Substitutions in a nanobody directed at a bacterial FCP1 homology domain-containing protein

The target, a bacterial FCP1 homology domain-containing protein, has the sequence: MPIANTVIFDLGGVLIDWNPEYLYRKIFSNDDDMRYFLENICTSAWNQEQDAGYPLTKATAELAFKYPQYDEEIKAYYGRWQEMFGGYNEECVSIFENLHQKQNCRLLALTNWSGETFHIAKNMYPFLNLFEGIVVSGDERIKKPDPRLYQILIDRYSIQPSKSIFIDDTKINVVVAVDLGFQAIHFLSANQLQEELQKWGLM

The starting nanobody, numbered sequentially like the target rather than by an antibody scheme, is: QVQLVESGGGLVQAGGSLRLSCAASGSIGKIHIMGWYRQAPGKQRELVAAILSSGKIKYADSVKGRFTLSRDNAKNTVYLQMNSLKPEDTAVYYCNVNAGGEYWGQGTQVTVSS

In silico complex, binder last:
Amino acid sequence: MPIANTVIFDLGGVLIDWNPEYLYRKIFSNDDDMRYFLENICTSAWNQEQDAGYPLTKATAELAFKYPQYDEEIKAYYGRWQEMFGGYNEECVSIFENLHQKQNCRLLALTNWSGETFHIAKNMYPFLNLFEGIVVSGDERIKKPDPRLYQILIDRYSIQPSKSIFIDDTKINVVVAVDLGFQAIHFLSANQLQEELQKWGLM
Amino acid sequence: QVQLVESGGGLVQAGGSLRLSCAASGSIGKIHIMGWYRQAPGKQRELVAAILSSGKIKYADSVKGRFTLSRDNAKNTVYLQMNSLKPEDTAVYYCNVNAGGEYWGQGTQVTVSS
């Protein structure tokens, strides 16, 4: 069995429950109007530009200029960002906290997130303070799956990929981690995560 | 697929009134928002007023208190009542609909003489 000394967590979709629908169900009176808005106006692709470091104020102003009929709804995206959290995954956070208490491995995070909103998550979720380090894509102006972001993590924390387990719910992010020599878990559930970590002798 | 028919433009004296209508027809899915934009010569197209499916109405600051947007859901039609018209309101007025895509009318000319 390979020996692992480092575990790298994704945040959204693994430890943290984030979904724009939590906000926009309060703004739109029906799901069809909400889905149209999120699929055509404040899209995932648009938000990913901010995950890669594009300024929130500029992104908001540009989109609101293009769709002035949705000005208020567009401004709510980053203006009411905290309402997009549904909480945290209690079972996964328990696994993370157990790993921290055992002190058998280093704990790091690599997350696609705007540098301008990440402080909101840190204030809401004190368990994030248990990480040795968190690399935030928006601060680096590069997002997963670009290998350069993984290399920043490797260089900053002196990681050996072959002794590190990379956990992410997005398949392409896992594929790139494997290509870089990481051992990886494509996250599906807390039970699956615990079973995989047991195979590595970390649980 | 979606057709927009605009009517009600024309020439009017300053201080007068006009009523625009826009009827959406064809293979219309759910209409999420309907409204009016305008474009004066040499200027960018700007929002005038829009109504969401919820009934919420948005107005440009320059027309608040003078223009009233209303809707007939049974006919997929919006009406723009334009009162206290000013020469600055002179523009081509375009109907805009968001319904599985964004659709524009052909435009109707509104001219306000001093």
């Amino acid at each position: 069995m390979p020996i692992a000394n480092t575990v790298i967590f994704d945040l959204g979709g693994v430890l943290i429950d984030w979904n724009p629908e939590y906000l926009y169900r309060k703004i739109f009176s029906n799901d069809d109007d909400m889905r149209y808005f999120l699929e055509n106006i404040c899209t995932s692709a648009w938000n990913q530009e901010q995950d890669a470091g594009y300024p929130l104020t500029k992104a908001t102003a540009e989109l609101a200029f293009k769709y002035p009929q949705y000005d208020e709804e567009i401004k709510a995206y980053y203006g009411r960002w905290q309402e997009m959290f549904g909480g945290y995954n209690e079972e996964c956070v328990s696994i993370f906290e157990n790993l921290h208490q055992k002190q058998n491995c280093r704990l790091l995070a690599l997350t696609n997130w705007s540098g301008e909103t990440f402080h909101i998550a840190k204030n809401m979720y004190p368990f994030l303070n248990l990480f040795e380090g968190i690399v935030v894509s928006g601060d680096e102006r590069i997002k997963k799956p670009d290998p350069r972001l993984y290399q920043i993590l490797i260089d900053r924390y002196s990681i050996q990929p072959s002794k590190s387990i990379f956990i992410d719910d997005t398949k392409i992010n896992v594929v790139v981690a494997v290509d870089l020599g990481f051992q990886a878990i494509h996250f599906l559930s807390a039970n699956q995560l615990q079973e995989e970590l047991q195979k590595w002798g970390l649980m | 697929q979606v057709q927009l028919v605009e009517s009600g433009g024309g020439l009017v004296q300053a201080g007068g009134s006009l009523r625009l209508s826009c009827a959406a027809s064809g293979s219309i899915g759910k209409i999420h928002i309907m409204g009016w934009y305008r474009q004066a010569p040499g200027k960018q197209r700007e929002l005038v007023a829009a109504i969401l499916s919820s009934g919420k109405i948005k107005y440009a600051d320059s027309v608040k208190g003078r223009f009233t947007l209303s809707r007939d859901n049974a006919k997929n039609t919006v009406y723009l009542q334009m009162n206290s018209l000013k020469p600055e309101d002179t523009a081509v007025y375009y109907c805009n609909v968001n319904a599985g895509g964004e659709y524009w009318g052909q435009g109707t000319q509104v001219t306000v003489s001093s």

All structures and binding effects here are computed, not measured, and may be mistaken.

1. If H32R/L52K/K58S is tested, it should come out far behind the incumbent, here the starting design. Binder His32 in CDR1 packs against target Asp32 and Tyr36 and hydrogen-bonds to Asp33. In CDR2, Leu52 grazes target Glu73, while Lys58 forms a salt bridge with it and a hydrogen bond to the Gln69 backbone. The variant has no reliable pose, so blame cannot be apportioned, but added positive charge alone seems insufficient for this acidic surface.

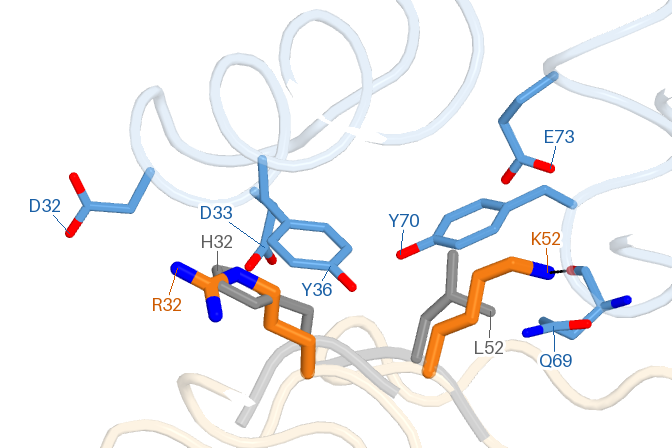
H32R and L52K near target Asp32, Asp33, Tyr36, Gln69, Tyr70 and Glu73, with old side chains gray, new ones orange and target residues blue. Each close-up shows one of several predicted models, with close polar atoms joined by dashes; the text counts only contacts that most of the models share.

2. The predicted effect of K30R/K56E/E102D on binding is strongly detrimental. Binder Lys30 in CDR1 hydrogen-bonds to target Asn30 and pairs with Asp33, Lys56 in CDR2 pairs with target Glu72, and Glu102 in CDR3 only brushes the target. No dependable complex emerges. Two of the substitutions conserve charge, leaving the reversal at 56, which would set one carboxylate against another, as the likeliest cause.

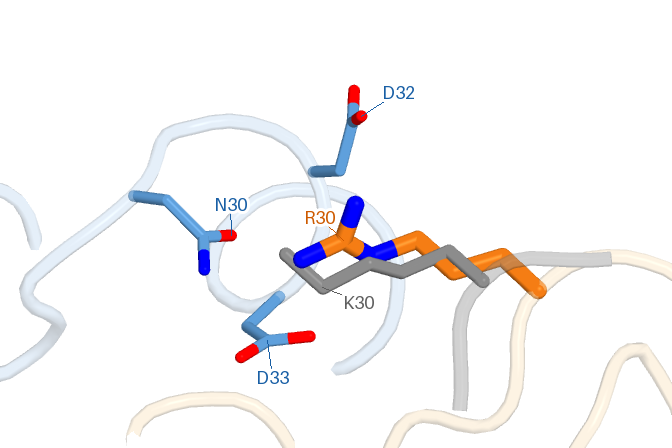
K30R beside target Asn30, Asp32 and Asp33.

3. For complex formation, S53D/K56P/N96R brings a large predicted loss. Binder Ser53 in CDR2 hydrogen-bonds to target Asp33, which an aspartate would tend to repel. Proline at 56 cannot keep the salt bridge to target Glu72, and arginine adds bulk in CDR3 where Asn96 scarcely reaches target Gln69. Any of these might explain why the variant cannot be placed with confidence.

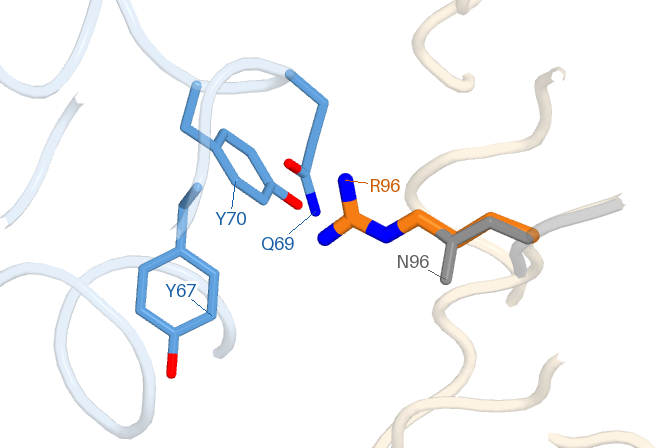
N96R, laid onto the earlier design's pose, near target Tyr67, Gln69 and Tyr70.

4. In a word, the prediction for I28S is neutral. Neither isoleucine nor serine at this CDR1 position makes lasting contact with the target, which probably explains why size and polarity matter little here. The incumbent keeps Ile28.

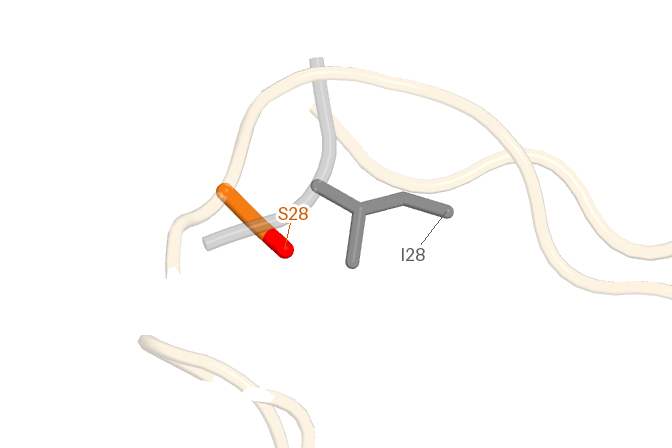
I28S, with the old binder laid onto the new pose and no target residue near enough to draw.

5. Tested alone, N96H should come out ahead of the incumbent. Histidine at this CDR3 position touches target Gln69 as lightly as asparagine does, so the contacts do not explain the gain. His96 is carried forward.

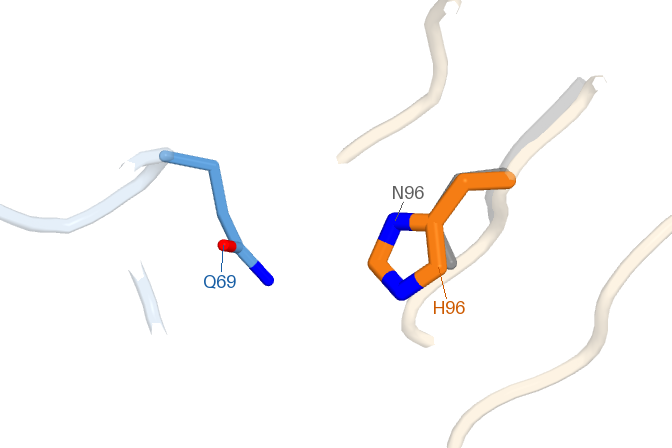
N96H beside target Gln69.

6. The effect of H32Y on binding is predicted to be severely detrimental. Binder His32 lies against target Asp32 and Tyr36 and hydrogen-bonds to Asp33; with tyrosine, no credible pose is found. The longer phenolic side chain may be unable to reproduce that arrangement among the incumbent's other residues.

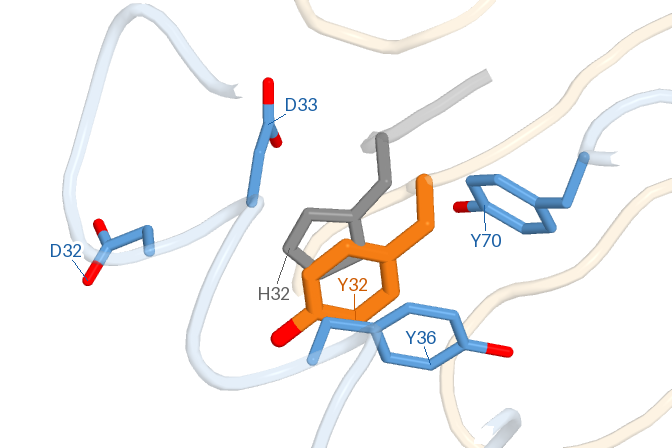
H32Y among target Asp32, Asp33, Tyr36 and Tyr70.

7. The computed consequence of H32Y/L52I/K56R for complex formation is a gain. Binder Tyr32 packs on target Tyr36, without histidine's contacts to Asp32 and Asp33. Ile52 packs against target Gln69 and Tyr70, whereas leucine only grazed Glu73. Where Lys56 paired with target Glu72 alone, Arg56 packs on that residue, forms salt bridges with Asp71, Glu72 and Glu73, and hydrogen-bonds to the Gln69 backbone. Its broad guanidinium group is well suited to sharing among clustered carboxylates.

Nearby, binder Lys58 trades target Glu73 and the Gln69 backbone for Asp71, Ala50 comes to rest on Gln69, and framework Tyr37 leaves Pro68. Since H32Y alone fares badly, the CDR2 substitutions apparently accommodate or outweigh it, though their contributions cannot be separated. All three enter the incumbent.

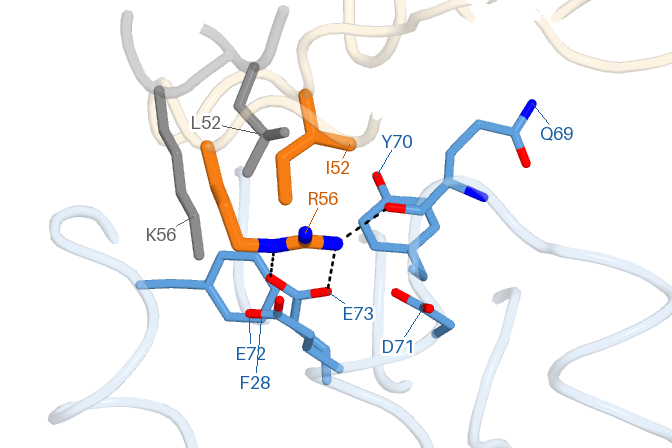
K56R and L52I with target Phe28, Gln69, Tyr70, Asp71, Glu72 and Glu73.

8. Put briefly, Y32R/S54T/R56Y is predicted to be much worse. It removes the ring that binder Tyr32 lays against target Tyr36 and the charge that Arg56 presents to the acidic cluster, while enlarging Ser54, a CDR2 residue in marginal contact with target Phe28 and Asp33. No trustworthy pose results, plausibly because both sides of the interface are disturbed together.

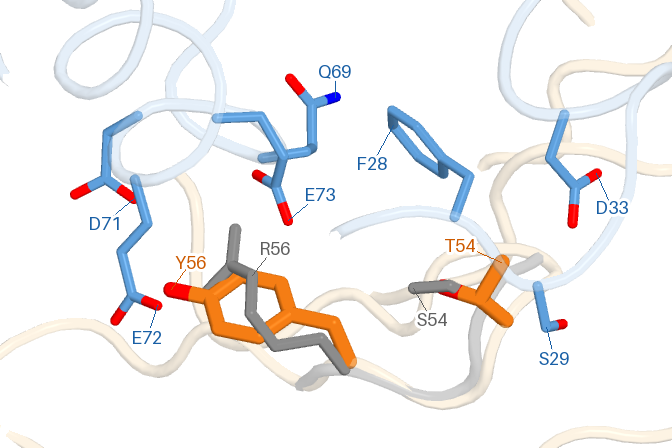
R56Y and S54T, laid onto the earlier design's pose, near target Phe28, Ser29, Asp33, Gln69, Asp71, Glu72 and Glu73.

9. If S54M is tested, it should finish about level with the incumbent. Methionine reaches further than serine, packing on target Ile27, Phe28 and Glu73, yet the added contact brings no evident benefit. The cost of ordering a flexible side chain may offset it. Ser54 stays.

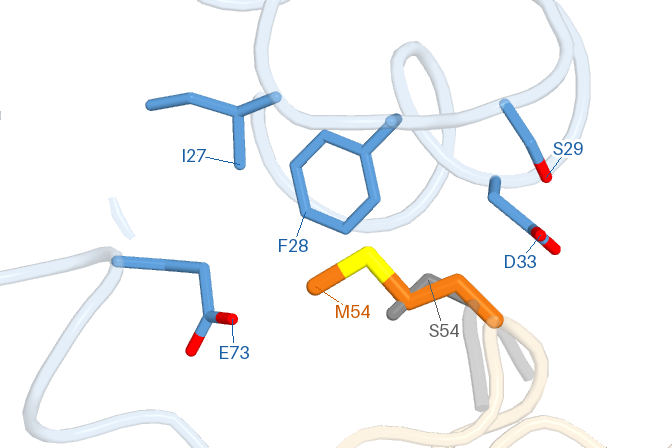
S54M near target Ile27, Phe28, Ser29, Asp33 and Glu73.

10. The modelled effect of A50T on binding is strongly detrimental. Both alanine and threonine at this CDR2 position pack on target Gln69, so the contacts leave the loss unexplained. A β-branched side chain may crowd the glutamine or neighboring binder residues.

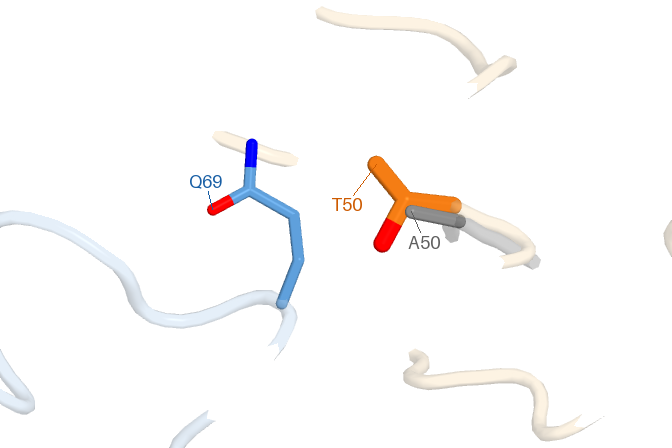
A50T beside target Gln69.

11. For complex formation, I33S/N98L yields a predicted gain. In CDR1, binder Ile33 packs on target Gln69 and Tyr70, whereas the smaller Ser33 hydrogen-bonds to Gln69. In CDR3, Asn98 gives up a hydrogen bond to target Tyr36, and Leu98 lightly touches Tyr36, Tyr67, Gln69 and Tyr70. Binder Tyr32 gains packing on target Asp32 and a backbone hydrogen bond to Tyr70, while binder Tyr37 and Ala50 lose their contacts with Gln69. Serine may let CDR1 settle closer, and leucine may suit the aromatic surroundings, but neither is tested alone. Both are carried forward.

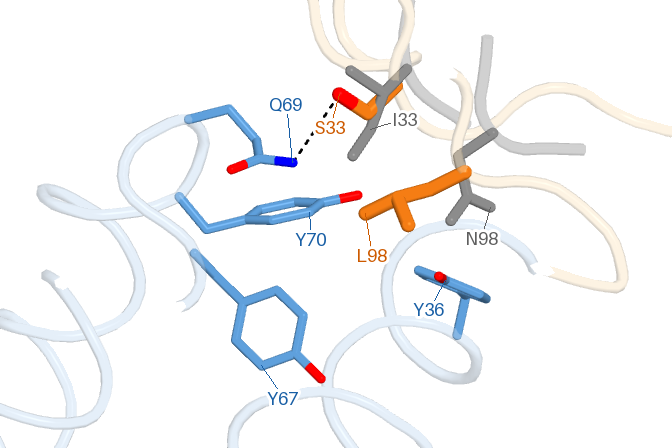
N98L and I33S with target Tyr36, Tyr67, Gln69 and Tyr70.

12. In short, the prediction for S33R is far worse. The serine that hydrogen-bonds to target Gln69 gives way to a long cation, and no reliable pose remains. Since both isoleucine and serine permit a modelled complex, arginine is probably too long, or its charge poorly satisfied, beside target Gln69 and Tyr70.

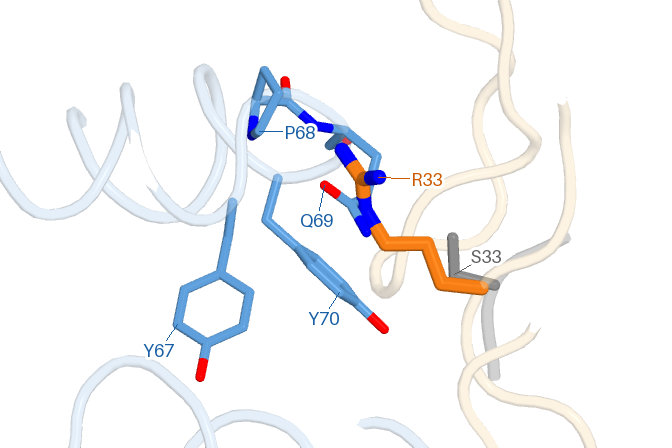
S33R, laid onto the earlier design's pose, near target Tyr67, Pro68, Gln69 and Tyr70.

13. If R56W/K58R is tested, it should fall well behind the incumbent. Trp56 keeps none of arginine's interactions with target Gln69, Asp71, Glu72 and Glu73. Arg58 still packs on Gln69 and pairs with Glu72 and Glu73 instead of Asp71. Binder Tyr37 regains its hydrogen bond to target Gln69, while Ser54 loses the packing it has by now acquired on target Phe28. A cation at 58 apparently cannot stand in for cations at both positions.

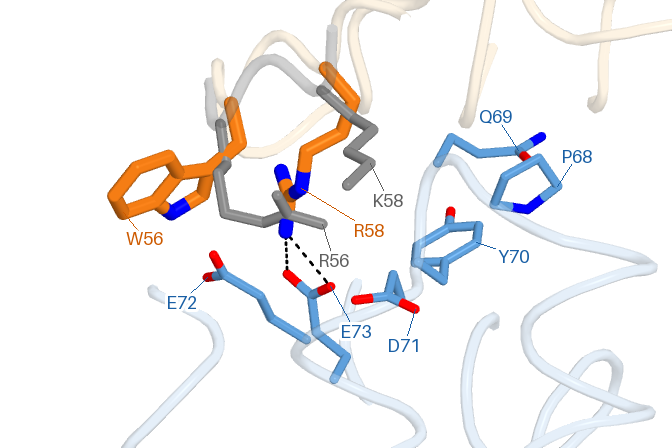
K58R and R56W with target Pro68, Gln69, Tyr70, Asp71, Glu72 and Glu73.

14. The effect of I52R/S54H on binding is expected to be detrimental. Arg52 preserves isoleucine's packing on target Gln69 and Tyr70, adding a salt bridge to Glu73 and a hydrogen bond to the Gln69 backbone. However, binder Arg56 loses that same backbone bond and its bridge to target Asp71, suggesting that the arginines compete. His54 lacks serine's contact with target Phe28, and binder Tyr32 loses its backbone bond to Tyr70. New framework contacts, from Tyr37 to target Lys66 and Gln69 and from Gln44 to target Phe65, seem not to compensate.

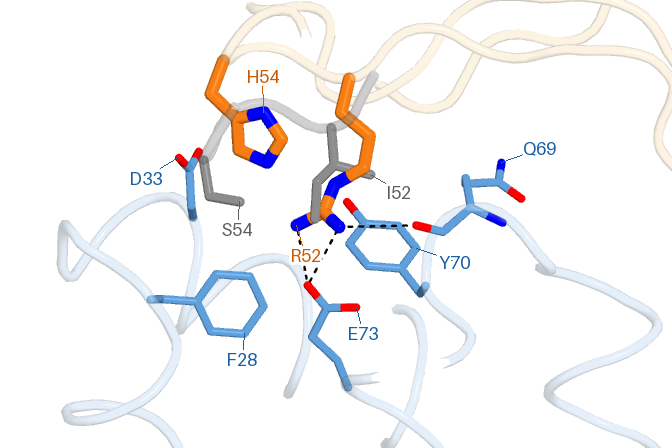
I52R and S54H near target Phe28, Asp33, Gln69, Tyr70 and Glu73.

15. The computed consequence of R56H/K58L for complex formation is a large loss. Binder Arg56 engages target Asp71, Glu72 and Glu73, and Lys58 pairs with Asp71 while packing on it and on Gln69. Histidine is shorter and mostly uncharged at neutral pH, and leucine is nonpolar. Leaving the acidic cluster without its partners probably explains the absence of a convincing pose.

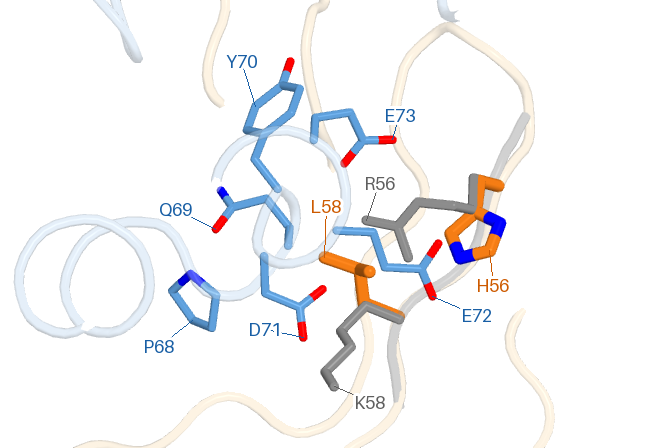
R56H and K58L, laid onto the earlier design's pose, near target Pro68, Gln69, Tyr70, Asp71, Glu72 and Glu73.

The best design overall is the incumbent from trial 11, carrying H32Y/I33S/L52I/K56R/N96H/N98L. It is predicted to bind far better than the starting nanobody, through a confidently modelled interface, and its sequence is: QVQLVESGGGLVQAGGSLRLSCAASGSIGKIYSMGWYRQAPGKQRELVAAIISSGRIKYADSVKGRFTLSRDNAKNTVYLQMNSLKPEDTAVYYCHVLAGGEYWGQGTQVTVSS

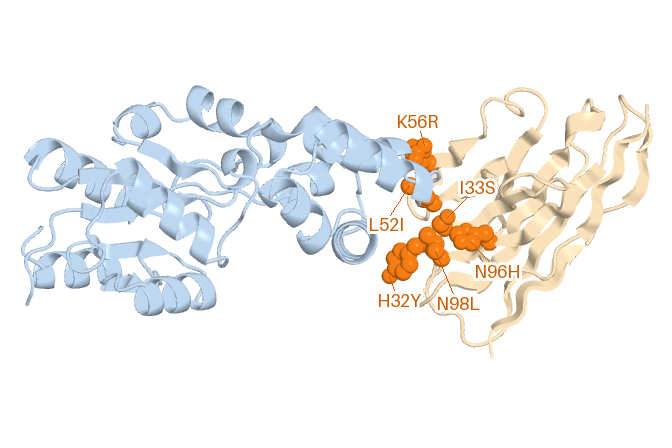
The whole final complex, with the target pale blue, the binder pale orange and side chains that differ from the start as orange spheres.

The predictions favor a binder that meets two acidic patches and fits closely against the target's Gln69–Tyr70 loop. At target Asp71, Glu72 and Glu73, they favor arginine at binder position 56, supported by lysine at 58. Every variant lacking a cation at 56 fares much worse, although each carries other substitutions too. At target Asp32 and Asp33, the favored design offers Lys30 for salt bridges and Ser53 for a hydrogen bond to Asp33. Binder Tyr32 hydrogen-bonds to target Asp32 and packs on Tyr36, but is favored only in company with Ile52 and Arg56.

Around the loop, the preferred binder residues are small or nonpolar: Ser33 bonding to target Gln69, Ile52 packing on Gln69 and Tyr70, framework Leu47 on Pro68, and Leu98 at the margin. Histidine is preferred to asparagine at 96 for reasons the contacts do not reveal, while serine at 28 and methionine at 54 make little difference. The predictions argue against arginine at 33 and threonine at 50 and, less directly, against acidic residues facing either patch or an additional arginine at 52. Positive charge appears useful where it reaches a carboxylate without displacing an existing partner.